Side-chain changes in a nanobody designed against a PIN domain-containing protein

The site on this PIN domain-containing protein posed a problem of mixed chemistry. Its helices and loops placed aromatic and aliphatic side chains among lysines, an arginine and several acidic residues. A binder had to cover the nonpolar groups without leaving nearby charges or backbone groups cut off from both water and a partner. The binder was a nanobody (VHH). All structures and binding changes described here were computed, not measured in the laboratory.

Target sequence: MLLVLDASVVTKWFKKEKFTDAALKIREEFRKGEHELIVPDLVLYEISNAMRYDESFTPEMIKDSQDSLMDMEMEIVTPTREILKNSVDIAEEREITIYDASYMALAELIEATLITADGKLFEEIKDMSFVQFISEFNDK

Starting nanobody sequence: EVQLVESGGGQVETGGSLRLSCQASGSIDDISFVAWFRQRPGKEREFVATIFFNIDFETYGSSVKGRFTISRDNAKSTVYLQMNSLKPEDTAVYYCYANSEDGNSWGQGTQVTVSS

This is the structural model for those sequences.
Amino acid sequence: MLLVLDASVVTKWFKKEKFTDAALKIREEFRKGEHELIVPDLVLYEISNAMRYDESFTPEMIKDSQDSLMDMEMEIVTPTREILKNSVDIAEEREITIYDASYMALAELIEATLITADGKLFEEIKDMSFVQFISEFNDK
Amino acid sequence: EVQLVESGGGQVETGGSLRLSCQASGSIDDISFVAWFRQRPGKEREFVATIFFNIDFETYGSSVKGRFTISRDNAKSTVYLQMNSLKPEDTAVYYCYANSEDGNSWGQGTQVTVSS
């Protein structure tokens, strides 16, 4: 399947927390070639920033985690005019940030499934047919 | 909660090797990663190495990269720090550290002394 992951999913590859097992299963299935993973380049900054505000991560850990993500075969995409403009429309309609909306705009454009582990975000976007919460994805 | 016990410290000549062990007990299934830190005389604690449990991935401080290797034995709940090509500036108290869902745990430290 073609998947877009947000930072709430990818961070669980580096820290044990709720839904870590589901996030690791997606990573394993990707490594087996069962999924294609496409992410906006924004995800790299969001993950880095999340680790920076977690006192348990040193700068060295963060930098090496960035290298690990860059060395994966995930497609990392830069924004297009279409993604940016659609992000504005989604953010206005859903009262969410442009940063969050960019994940939906990407997933919609490329006809991918967006997987999130952010419950608060999911409440705002769950009626979109291409969005799934992480626990529901792995049950099937 | 996680408890950590370090061992393997001691005195060694410049260019020598030591292997430190960090044995974890308690809520070990909750561990995200284990790291080694060291505190040199008169200095703050500094990062040495980390092994992540989720994705089996290691990181190293720039001063030890290429000389130190971190590894684990899941059956023994033990993390190792293999220290090769030791230098006098590696003299420090080495601390094991675990990050888990319930918080952070530190060992009591083990002394490594590298003589000229």

Residues were numbered sequentially along each chain, without an antibody numbering scheme. In the starting model, the nanobody's CDR1 met the target's K15 and K16 and its S56, F57 and M61. CDR2 stretched from the target's K12 to R27 segment across to the helix bearing M61, D64, S65 and S68. Framework residues F37 and F47 rested on target T58, while N99 and E101 in CDR3 met target S56 and E17, respectively. Every mutation was made in the nanobody, and each variant was built from and compared with the working design, the best one up to that point.

1. The S32R variant was predicted to lose affinity. In CDR1, S32 had lain against target K15 and K16 and formed a hydrogen bond to the K16 backbone. Arginine replaced a small hydroxyl side chain with a long, positive one beside these lysines, so crowding and charge repulsion were both plausible causes. The variant could not be placed reliably on the target, which left its contacts unknown. S32 was retained.

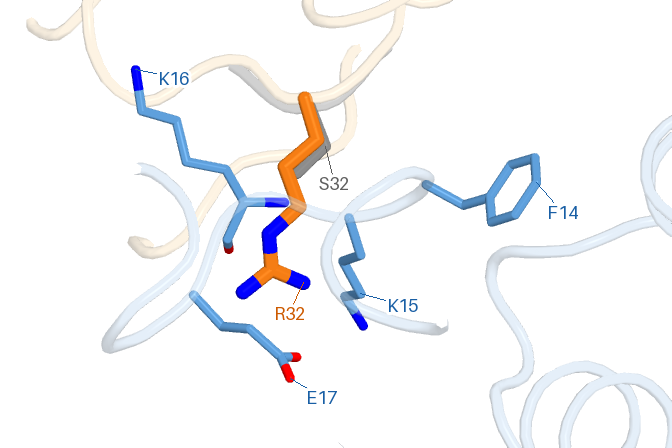
S32R laid onto the earlier design's pose near target F14, K15, K16 and E17, with the old side chain in gray, the new one in orange and target residues in blue. In every panel, a dashed line is a polar contact in that particular model; the text goes by what most predictions agree on, which may be fewer bonds.

2. Following I55R, the target was expected to be bound less well than by the working design. I55 in CDR2 had rested on target F14 and R27, where its hydrocarbon could suit both the aromatic ring and the nonpolar stem of the arginine. The mutation probably spoiled this fit and brought a positive charge close to R27, although no dependable model of the complex emerged to confirm it. The isoleucine stayed.

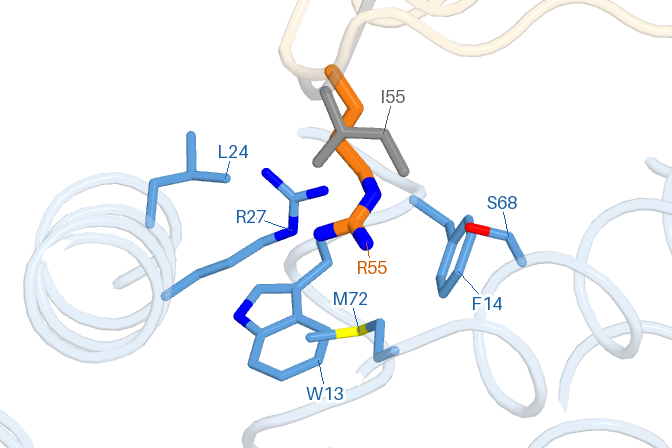
I55R superimposed on the earlier design's pose, with target W13, F14, L24, R27, S68 and M72.

3. With N54L in the binder, the complex was predicted to form more readily. N54 in CDR2 had made hydrogen bonds to the backbone of target K12 and K15 and had touched L24. Leucine gave up those bonds but nestled against W13, K15, K16, T20 and L24, while elsewhere nanobody E101 lost contact with target E17. Lysine is nonpolar for much of its length, so even this lysine-rich patch could offer a leucine a suitable surface. Burying that surface apparently outweighed the lost hydrogen bonds, and N54L entered the working design.

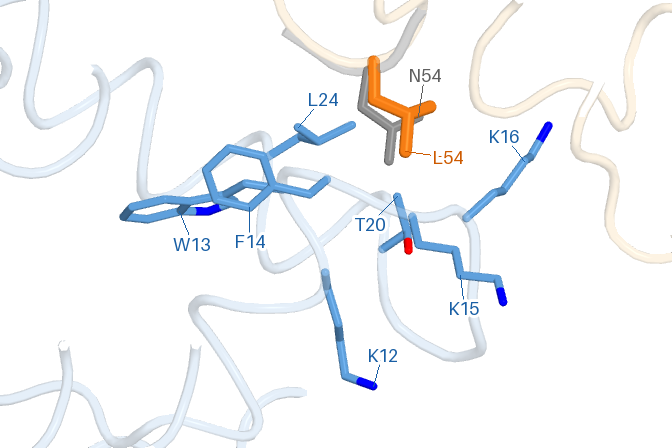
N54L among target K12, W13, F14, K15, K16, T20 and L24.

4. Once F33L was introduced, the binder was modelled as binding far more loosely. The ring of F33 in CDR1 had covered target S56, F57 and M61. Leucine remained hydrophobic but lacked the broad, flat face that suits packing against a phenylalanine and a methionine. No trustworthy pose was obtained, so the inference that shape and size mattered here rested on the original contacts. F33 was kept.

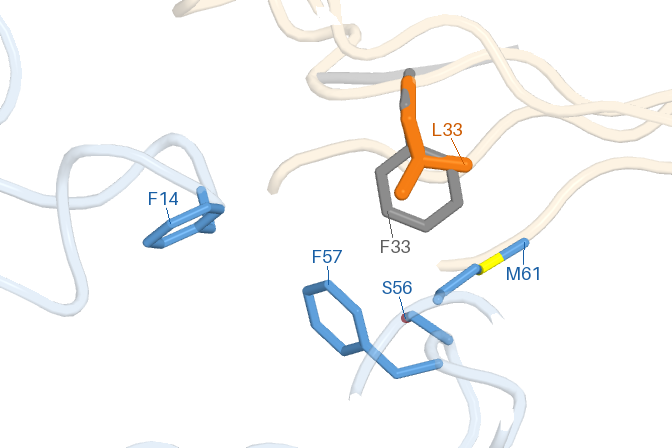
F33L beside target F14, S56, F57 and M61.

5. D30L and S100A together yielded a binder predicted to grip the target much more firmly than the working design. Position 30 in CDR1 only grazed target K16, whether as aspartate or as leucine, and position 100 in CDR3 made no persistent contact in either form. The new interactions arose in CDR2, where nanobody T59 gained packing against target E60 and a hydrogen bond to D64. Local contacts therefore did not explain the gain, which may have reflected a change in loop conformation or in the seating of the nanobody. Neither mutation was tested alone, so neither could be credited separately. Both were carried forward.

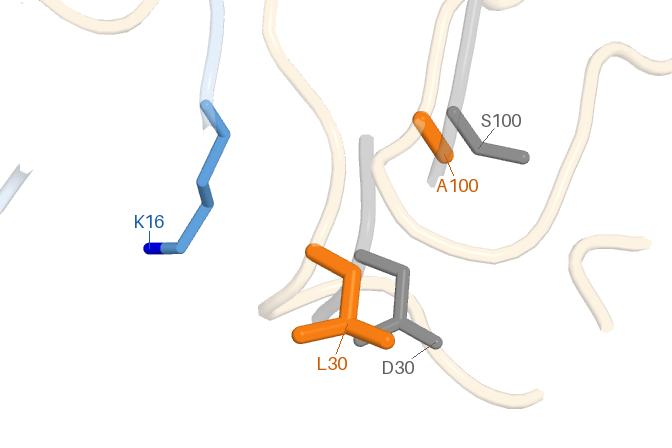
D30L and S100A, shown with target K16.

6. With E58K, the modelled complex seemed more loosely bound. This CDR2 position made only glancing contact with target D64, both before and after the mutation. A lysine near an aspartate might have been expected to help, but no salt bridge appeared. The contacts offered no explanation for the loss, and E58 remained in the working design.

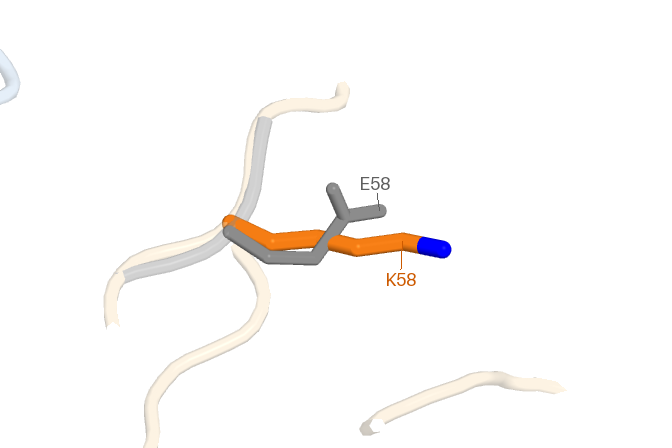
E58K, with no target residue near enough to be drawn.

7. The variant combining D29G and I31F lost predicted affinity. In the working design at this stage, both CDR1 residues merely brushed target K16. G29 still did so, whereas F31 had no consistent contact with the target. Glycine may have made the loop more flexible, or the larger ring may have altered its packing, but the two effects could not be separated and the small change in contacts explained little. Neither mutation was kept.

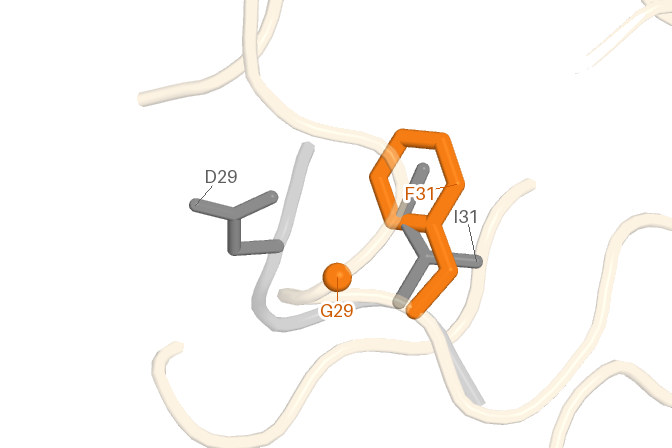
D29G and I31F, with no target residue within drawing range.

8. Following I55A, the target was predicted to be bound much less well. By this stage, nanobody I55 lay against target W13 as well as F14 and R27. Alanine removed most of the hydrocarbon that had filled this space, and the binding mode became uncertain. Together with the arginine variant, this suggested that the position needed nonpolar bulk, which neither a methyl group nor a long, charged chain could suitably supply. I55 was again retained.

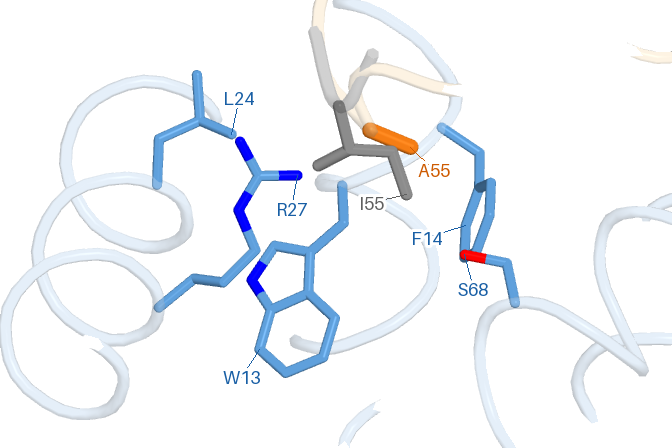
I55A facing target W13, F14, L24, R27 and S68.

9. When the binder carried A35E, its complex was expected to form far less readily. A35, at the end of CDR1, had only just reached target M61. However, nanobody F33, F47, T50 and F52 all packed on that same methionine, so a glutamate would probably have pushed bulk and charge into a closely covered, largely nonpolar area. The variant gave no reliable pose in which to check this. The alanine was kept, its faint contact having evidently been a poor guide to the room available.

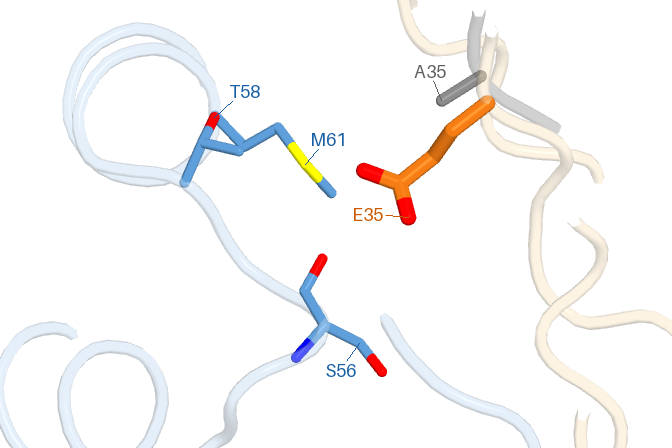
A35E near target S56, T58 and M61.

10. Once F57L was introduced, the binder was computed to bind more tightly. The nanobody's F57, in CDR2, had touched target F14, D64, S65 and S68. Leucine kept only the contacts with D64 and S68, while nanobody F52 gained packing against target F14. The smaller side chain may have fitted this polar stretch of helix better and allowed F52 to settle against the target's ring. F57L joined the working design.

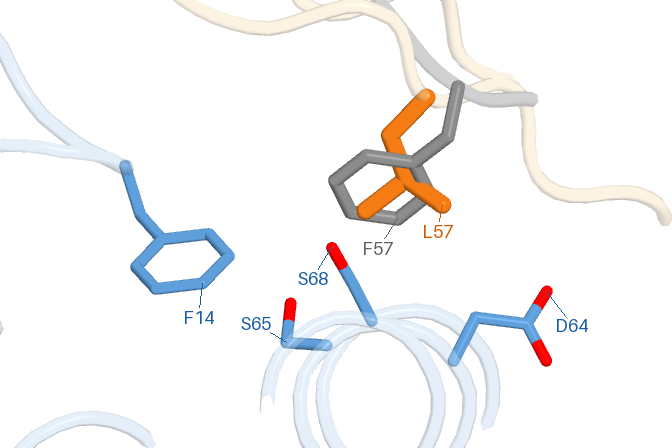
Nanobody F57L alongside target F14, D64, S65 and S68.

11. I28V yielded a binder predicted to grip the target about as firmly as the working design. Neither isoleucine nor valine at this CDR1 position made lasting contact with the target. Removing a single methylene group while keeping a branched, nonpolar side chain was a mild change, consistent with the neutral result. As it offered no advantage, I28 was left in place.

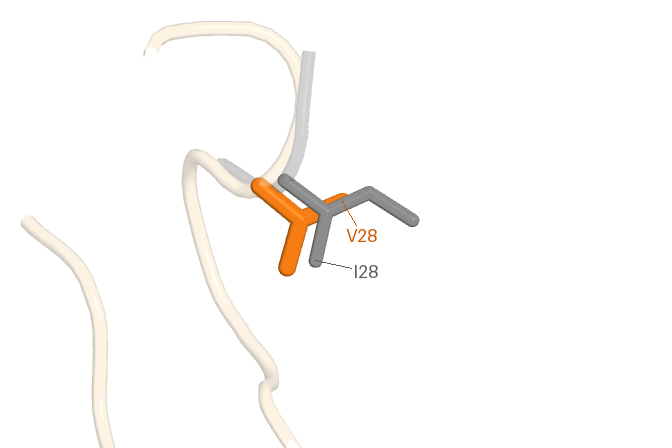
I28V, with no target residue close enough to appear.

12. With F52K, the complex seemed far more loosely bound in the prediction. F52 in CDR2 had packed against target F14, F57 and M61, a wholly hydrophobic group of side chains. Lysine removed the ring and introduced a charge with no acidic partner in that group. Lost packing and the cost of burying a charge were both likely contributors, although the variant's position on the target was unresolved. F52 stayed.

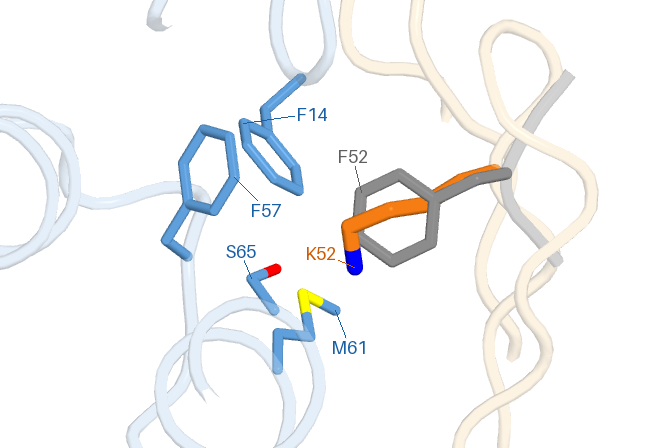
F52K next to target F14, F57, M61 and S65.

13. The L54F variant was predicted to lose affinity. Phenylalanine preserved the leucine's contacts with target K16, T20 and L24 but not those with W13 and K15. Nanobody D29 also lost the backbone hydrogen bond that it was then making to target K16. Nearby, nanobody I55 exchanged target W13 for M72, and L57 picked up target S65. These shifts suggested that the ring was too bulky to sit where leucine had, and that it displaced its neighbors. L54 was retained.

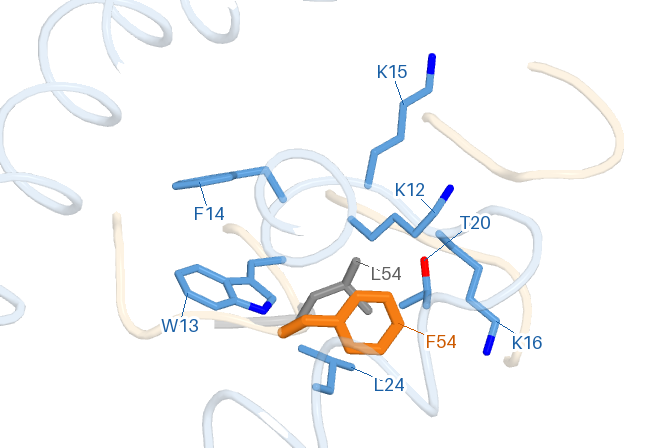
L54F among target K12, W13, F14, K15, K16, T20 and L24.

14. Following F52L and Y97P together, the target was expected to be bound far less well. F52 had covered target F14, F57 and M61, whereas Y97, at the base of CDR3, had only skimmed target S56. Leucine may have filled the hydrophobic patch less completely, and proline, which lacks a backbone NH, may have disturbed the strand leading into CDR3. No credible pose was found, and the loss could not be assigned to either mutation alone. Both were discarded.

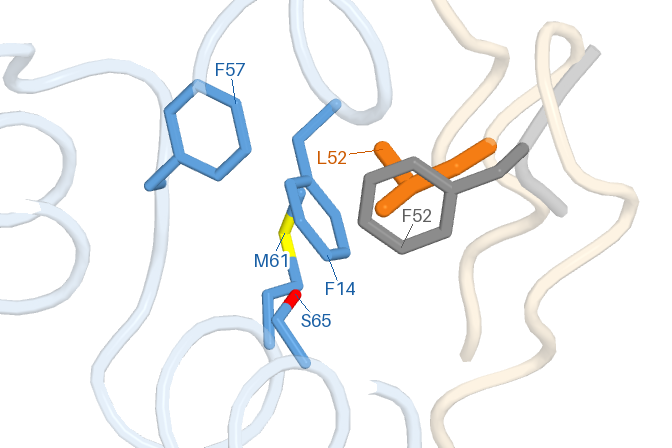
The F52L mutation of this variant, with target F14, F57, M61 and S65.

15. With T59H in the binder, the complex was predicted to form much less readily. T59 in CDR2 had fitted against target E60, M61 and D64 and had hydrogen-bonded to D64. Threonine offered a hydroxyl for the carboxylate and a methyl group for packing, all within a small volume. Histidine can also donate a hydrogen bond, but its larger ring probably could not do so with the same geometry. Its actual contacts could not be established, and T59 was kept.

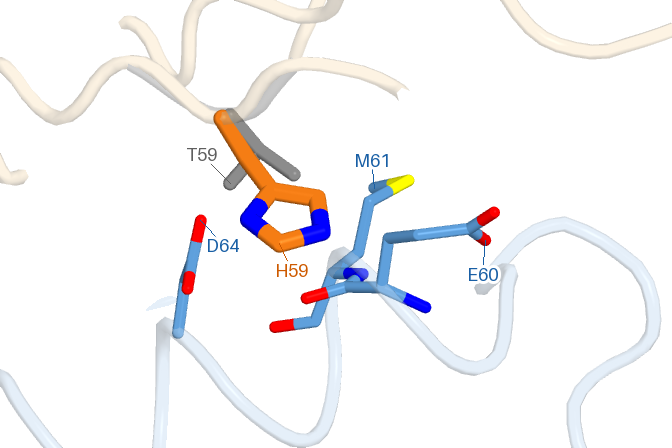
T59H overlaid on the earlier design's pose, with target E60, M61 and D64.

16. Once L54W was introduced, the binder was modelled as binding much more loosely. Of the leucine's partners on the target, tryptophan retained only L24, losing W13, K15, K16 and T20. The backbone hydrogen bond from nanobody D29 to target K16 disappeared, and new contacts of nanobody L57 with target F14 and S65 did not compensate. The indole appeared to exaggerate the poor fit seen with phenylalanine, so the working design kept leucine.

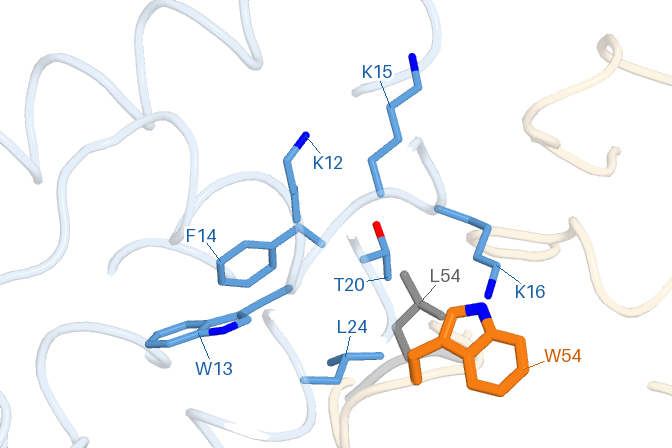
L54W shown with target K12, W13, F14, K15, K16, T20 and L24.

17. L54V yielded a binder predicted to grip the target far less firmly. Valine still touched target W13, K15, K16 and L24 and gained F14, but it no longer reached T20, and nanobody F52 lost its packing on target F14. The contacts changed modestly for so large a loss and explained it only in part. Since larger rings had also fared worse, the pocket seemed to call for the particular length and branching of leucine, which was retained.

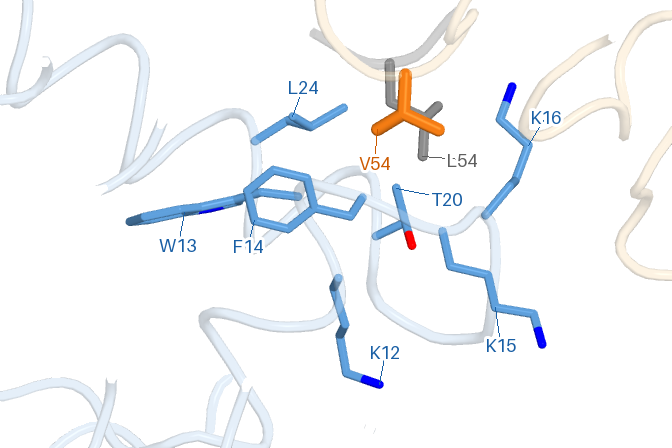
L54V surrounded by target K12, W13, F14, K15, K16, T20 and L24.

18. With T50V, the computed complex seemed much more loosely bound. T50 in CDR2 had rested on target M61. Valine is nearly the same shape, with a methyl in place of the hydroxyl, and might have been expected to suit a methionine. The known contact did not account for the loss, and the variant had no well-defined pose. The hydroxyl may have helped to organize the nanobody itself. T50 was kept.

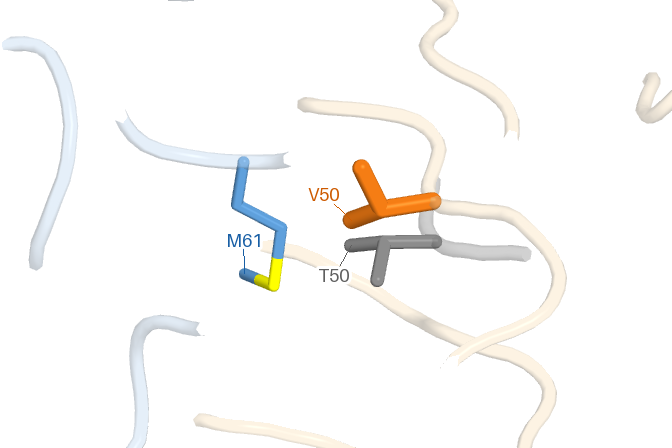
T50V beside target M61.

The best design overall was the one reached in variant 10. It carried D30L, N54L, F57L and S100A, was predicted to bind far better than the starting nanobody, and had a confidently modelled interface.

Final nanobody sequence: EVQLVESGGGQVETGGSLRLSCQASGSIDLISFVAWFRQRPGKEREFVATIFFLIDLETYGSSVKGRFTISRDNAKSTVYLQMNSLKPEDTAVYYCYANAEDGNSWGQGTQVTVSS

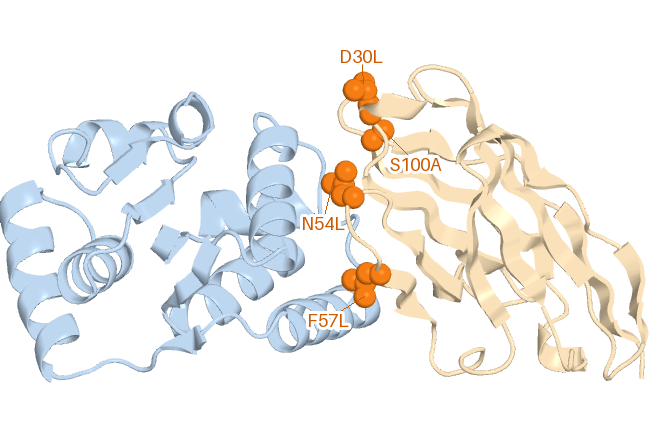
The whole final complex, with the target in pale blue, the nanobody in pale orange and the side chains that differ from the start as orange spheres.

Taken together, the predictions favored closely fitted nonpolar side chains at the center of this site. Nanobody F33 and F52 covered target F57 and M61, with F52 also reaching F14, and phenylalanine was preferred at both positions. Leucine was favored at position 54, against target W13, K15, K16, T20 and L24, as was isoleucine at position 55, against W13, F14 and R27. At nanobody position 57, facing target D64 and S68, leucine was preferred to phenylalanine. Framework F37 and F47 and CDR3 N99 and E101 completed the interface but were not varied.

Around this core, the predictions favored small side chains: nanobody S32 bonding to the backbone of target K16, T59 bonding to target D64, and T50 and A35 beside target M61. L30 and A100 were supported only as a pair. The changes to avoid were charged side chains at nanobody positions 32, 35, 52 and 55, charge reversal at 58, smaller side chains at 33, 54 and 55, rings at 54 and 59, and valine at 50. Added hydrophobicity alone was not enough, since predicted binding depended on the size and shape that each position could accommodate.